# Substitutions in a minibinder against a DUF6795 protein

The target is a DUF6795 domain-containing protein from Alteromonadales, possibly a single domain of it.

Target sequence: MLGMLRKKYTVELCPEVKGQLTINGLPVKNQVVERSLTYGDEEYTDSAITDSNGHFSFNNKQLQSHFPGNILHEPIVRQAIYVDYKDDNYLLWHAYQDGTEPAVEFEQMLERIVAELTTPEKEFRIPSQTIDGKSYKIYSICNW

Starting binder sequence: MIKLKLNVSLKKLRKISPEILEKLREMAIKAVKEDDDRSPFKAFKLELPDGTIIKGKRFRDDYENRVDLSLIFPNGERIFVYYDYEVEE

All structures here were computed, and every gain, loss or lack of change in binding is an estimate rather than a measurement.

## Variant 1: R38M

R38M, in a binder loop, was predicted to leave binding about the same. The arginine had only grazed target E121, and methionine found no lasting partner, so there was probably little to lose. The starting design remained the current lead.

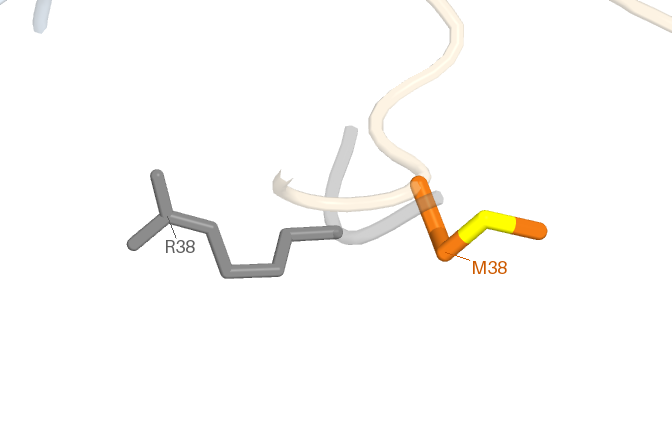
R38M, with the old side chain in gray and the new one in orange; target residues, blue in the close-ups, are too distant to appear here. Here and below, any dashes link polar atoms that lie close in one sampled model; some don't hold up in repeat predictions, and the text doesn't count them.

## Variant 2: R38G + F59Q + S70D

Together, R38G + F59Q + S70D made no appreciable difference to predicted binding and were not kept. Glycine 38 had no stable contact with the target. On strand 3, F59 had rested against target R78 and H94; glutamine still met R78 and now hydrogen-bonded to H94. On strand 4, S70D replaced a hydrogen bond to target E43 with two negative charges close together. Gains and losses may have cancelled, but the individual effects could not be separated.

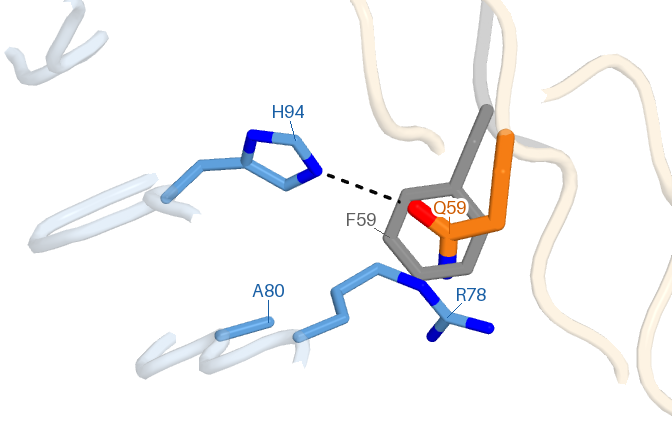
F59Q beside target R78, A80 and H94.

## Variant 3: F59Y + D61E + Y63R

The variant carrying F59Y + D61E + Y63R was predicted to bind better and became the current lead. Tyrosine 59 preserved the packing on target R78 and H94. Further along strand 3, E61 kept the aspartate's hydrogen bonds to target H94 and Y96. In the following loop, R63 lay against target Y96 as the tyrosine had, and added a salt bridge to target D98. That charge pair was a plausible contributor, although no variant tested it alone.

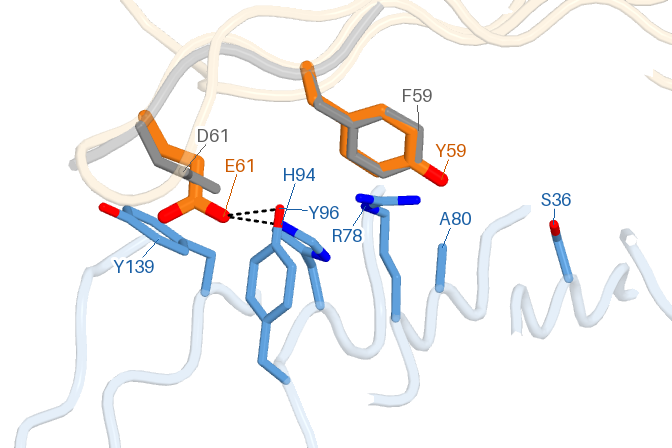
D61E and F59Y with target R78, H94, Y96 and their neighbors.

## Variant 4: D68Y

D68Y, on strand 4, was predicted to impair binding severely and was dropped. The aspartate's salt bridge with target R78 gave way to packing on target T38. Binder E61 also lost its hydrogen bond to target H94, and binder E64 lost its hold on target Y96. The large ring may have fitted poorly enough to disturb its neighbors.

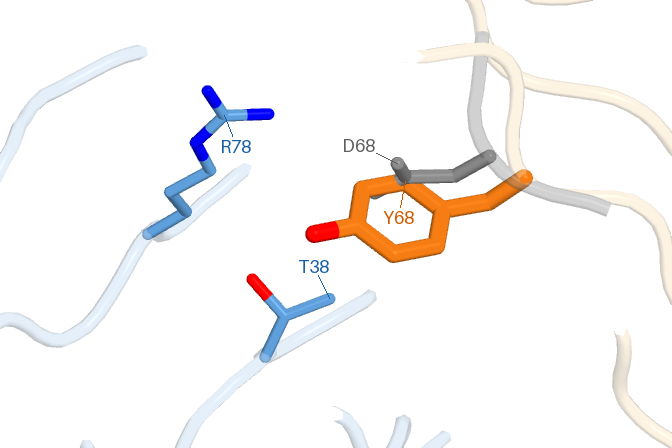
D68Y near target T38 and R78.

## Variant 5: D68Q

With D68Q, the binder was predicted to bind better, and this became the current lead. Glutamine also gave up the salt bridge to target R78, but formed hydrogen bonds to target T38 and E43. The bridge was therefore dispensable, and its loss alone could not explain the tyrosine result. A neutral amide, able to donate hydrogen bonds, probably suited a spot near acidic E43 better than a carboxylate did.

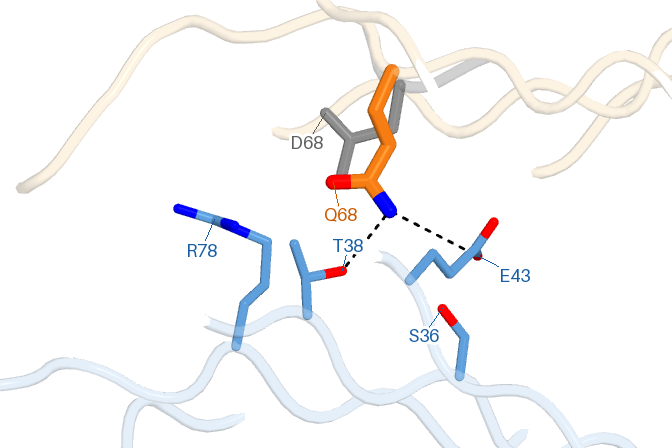
D68Q among target S36, T38, E43 and R78.

## Variant 6: K57E

Predicted binding was essentially unchanged by K57E, which was not adopted. On strand 3, the lysine had packed against target S36 and Y82 and paired with target E43. Glutamate hydrogen-bonded to S36 and paired with target R78 instead, while sitting near the like charge of E43. Binder E64 lost its own bridge to R78. With both charges nearby on the target, the reversal seemed to exchange one set of partners for another.

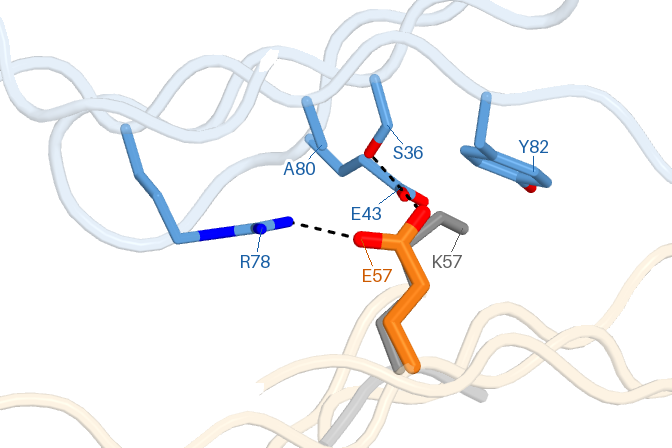
K57E with target S36, E43, R78 and Y82.

## Variant 7: P40V

P40V, in the loop before strand 2, was predicted to improve binding and was carried forward. Valine kept the proline's packing on target Y139 and added a backbone hydrogen bond to target E121. Proline has no backbone NH to donate, so freeing that group was a likely reason for the gain. Elsewhere, binder Y59 reached target A80 and binder Q68 bonded to target R78, while binder R63 lost contact with target Y96 and D98.

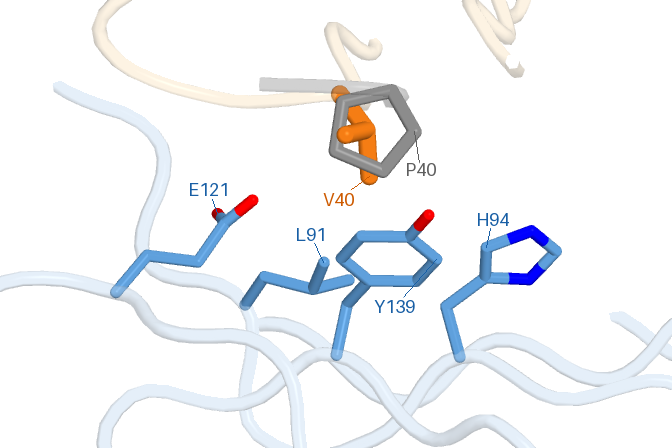
P40V near target L91, H94, E121 and Y139.

## Variant 8: Y59F

Restoring phenylalanine with Y59F was predicted to have little effect on binding, so the current lead kept tyrosine. Both rings packed against target R78, A80 and H94. The hydroxyl apparently added little, suggesting that the gain in variant 3 owed more to its other substitutions.

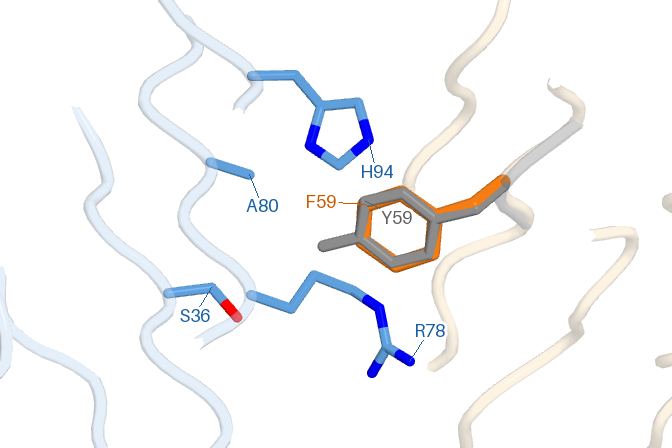
Y59F beside target S36, R78, A80 and H94.

## Variant 9: K57E

In the lead that now carried V40, K57E was predicted to bind about as well as lysine and was set aside. Glutamate again bonded to target S36 and exchanged target E43 for target R78 as its salt-bridge partner. The binder's own R78 picked up a bridge to E43, perhaps compensating, while binder Y59 slipped off target A80.

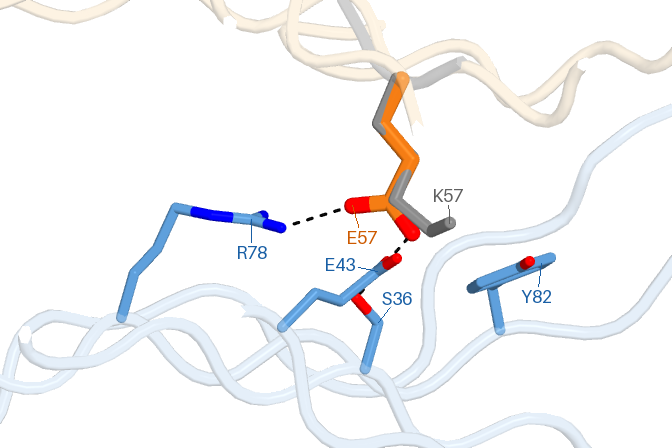
K57E among target S36, E43, R78 and Y82.

## Variant 10: F80M

F80M, on strand 5, neither improved nor impaired predicted binding, and the current lead stood. Phenylalanine had lain across target T38, D41, E42 and E43; methionine retained all but E42. A flexible nonpolar chain could apparently cover this patch about as well as a ring. Even acidic residues offer nonpolar carbon atoms to pack against.

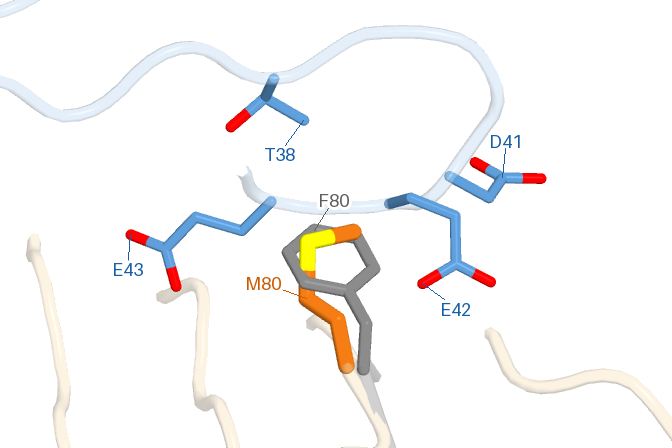
F80M against target T38, D41, E42 and E43.

## Variant 11: E61T

Binding was predicted to improve with E61T, which entered the current lead. By this stage, the glutamate had been hydrogen-bonding to target H94 and packing against target Y96 and Y139. Threonine kept that packing and hydrogen-bonded to Y96 instead. Binder R63 regained target Y96 and D98, and binder E64 settled back against Y96, although binder Q68 lost its bond to target R78. A short polar side chain may have let the adjoining loop sit more snugly.

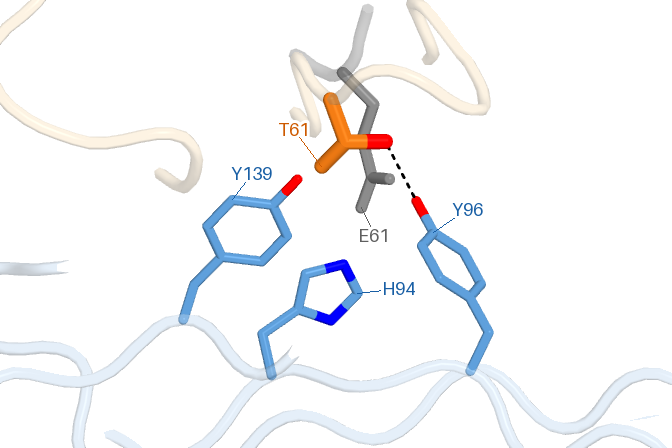
E61T with target H94, Y96 and Y139.

## Variant 12: T61I

The T61I variant was predicted to bind far worse and was discarded. It could not be placed reliably on the target, so its contacts were unknown. Isoleucine branches like threonine but is larger and lacks the hydroxyl that had bonded to target Y96. Aspartate, glutamate and threonine had all made hydrogen bonds here, which suggested a need for polarity, though crowding by the branched chain was also possible.

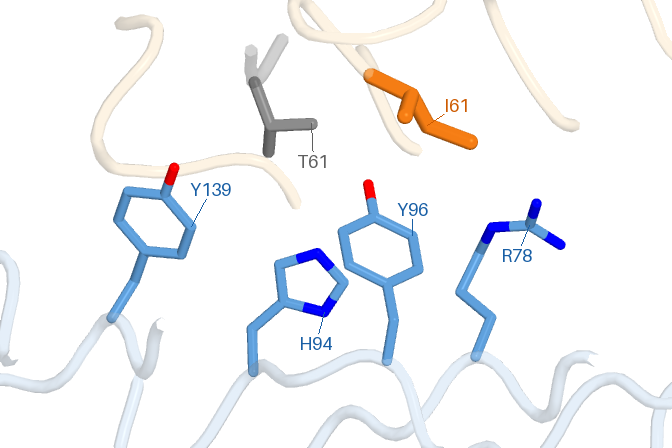
T61I, overlaid on the earlier design's pose, near target R78, H94, Y96 and Y139.

## Variant 13: K42T

For K42T, on strand 2, predicted binding stayed much the same, and lysine was retained. The long side chain had leaned on target N89, whereas threonine scarcely reached it. That contact seemed to contribute little.

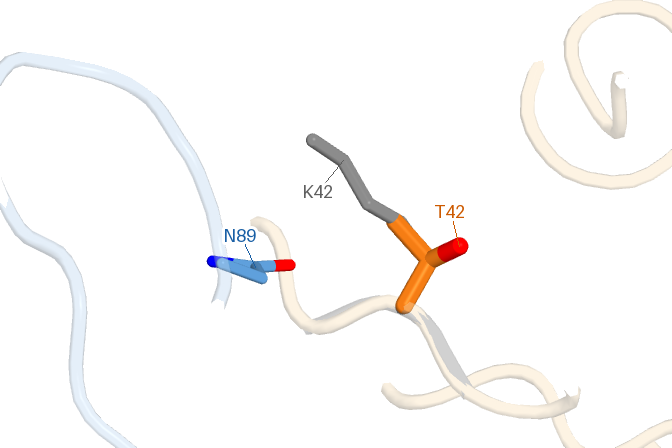
K42T next to target N89.

## Variant 14: A43L

A43L, also on strand 2, was predicted to impair binding and was not kept. Leucine preserved the alanine's packing on target Y82 and its backbone hydrogen bond to target N89, and added packing on N89. These contacts did not explain the decline. One possibility was that the larger side chain strained a close fit.

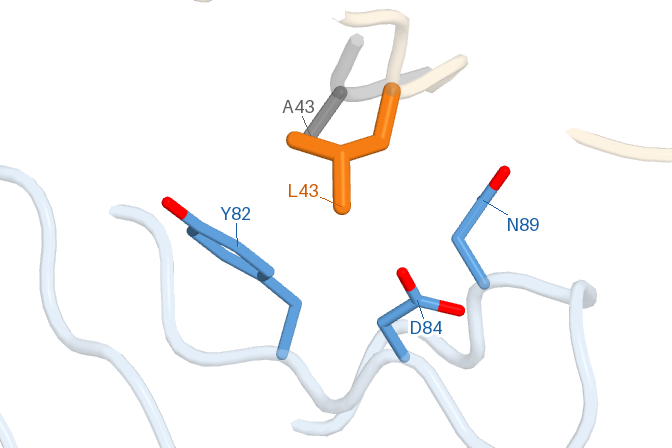
A43L near target Y82, D84 and N89.

## Variant 15: F80N

With F80N, the binder was predicted to bind worse, so phenylalanine stayed. Asparagine hydrogen-bonded to target E42 and the backbone of target D41, but the broad packing across the patch disappeared. Binder K12 also lost its bond to the D41 backbone. Since methionine had been tolerated, nonpolar coverage probably mattered more here than either aromaticity or added hydrogen bonds.

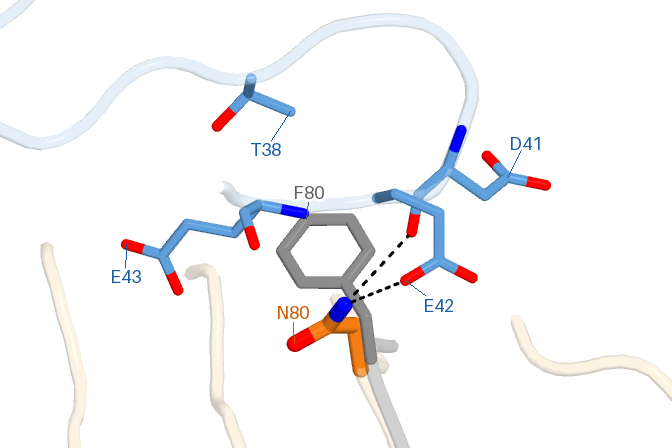
F80N with target T38, D41, E42 and E43.

## Variant 16: Y59F

Made in the lead carrying T61, Y59F was predicted to leave binding about level and was not adopted. Either ring again covered target R78, A80 and H94, consistent with a dispensable hydroxyl.

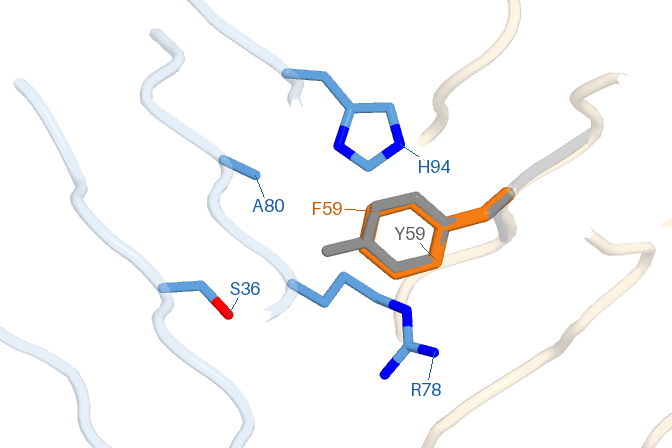
Y59F against target S36, R78, A80 and H94.

## What this target wants from a binder

The best design overall was variant 11, carrying P40V + F59Y + D61T + Y63R + D68Q relative to the start. It was predicted to bind far better than the starting design, with a confidently modelled interface.

Final binder sequence: MIKLKLNVSLKKLRKISPEILEKLREMAIKAVKEDDDRSVFKAFKLELPDGTIIKGKRYRTDRENRVQLSLIFPNGERIFVYYDYEVEE

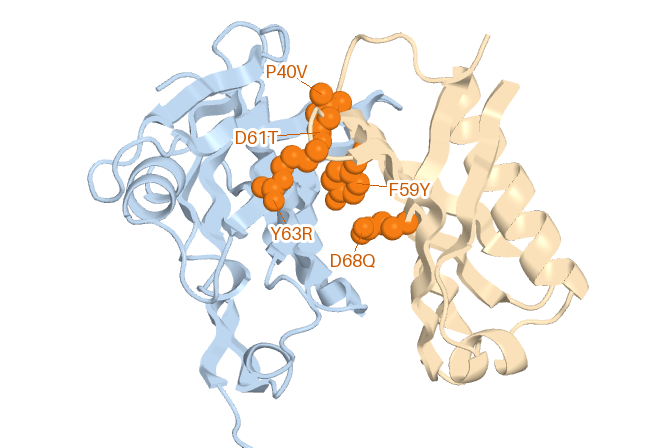
The final complex, with the target in pale blue, the binder in pale orange and side chains that differ from the start as orange spheres.

The predictions favored a small polar residue at binder position 61, with threonine bonding to target Y96, and neutral glutamine at 68, bonding to target T38. At 40 they favored valine, which packed on target Y139 and offered its backbone to target E121. Position 80 did best with a sizeable nonpolar side chain over target T38 and D41 to E43, and position 43 with alanine against target Y82. Either aromatic ring served at 59. Arginine at 63 paired with target D98, though its benefit was never isolated.

Other modelled contacts went untested: binder F41 against target A80, Y82 and L91, and salt bridges from binder K12, D62 and E64 to target E42, K137 and R78, respectively. Binder positions 38, 42 and 57 tolerated the substitutions tried.

The predictions argued most strongly against isoleucine at 61 and tyrosine at 68, and also against leucine at 43 and asparagine at 80. Overall, they favored side chains matched in size and polarity to each site over those that simply added a contact.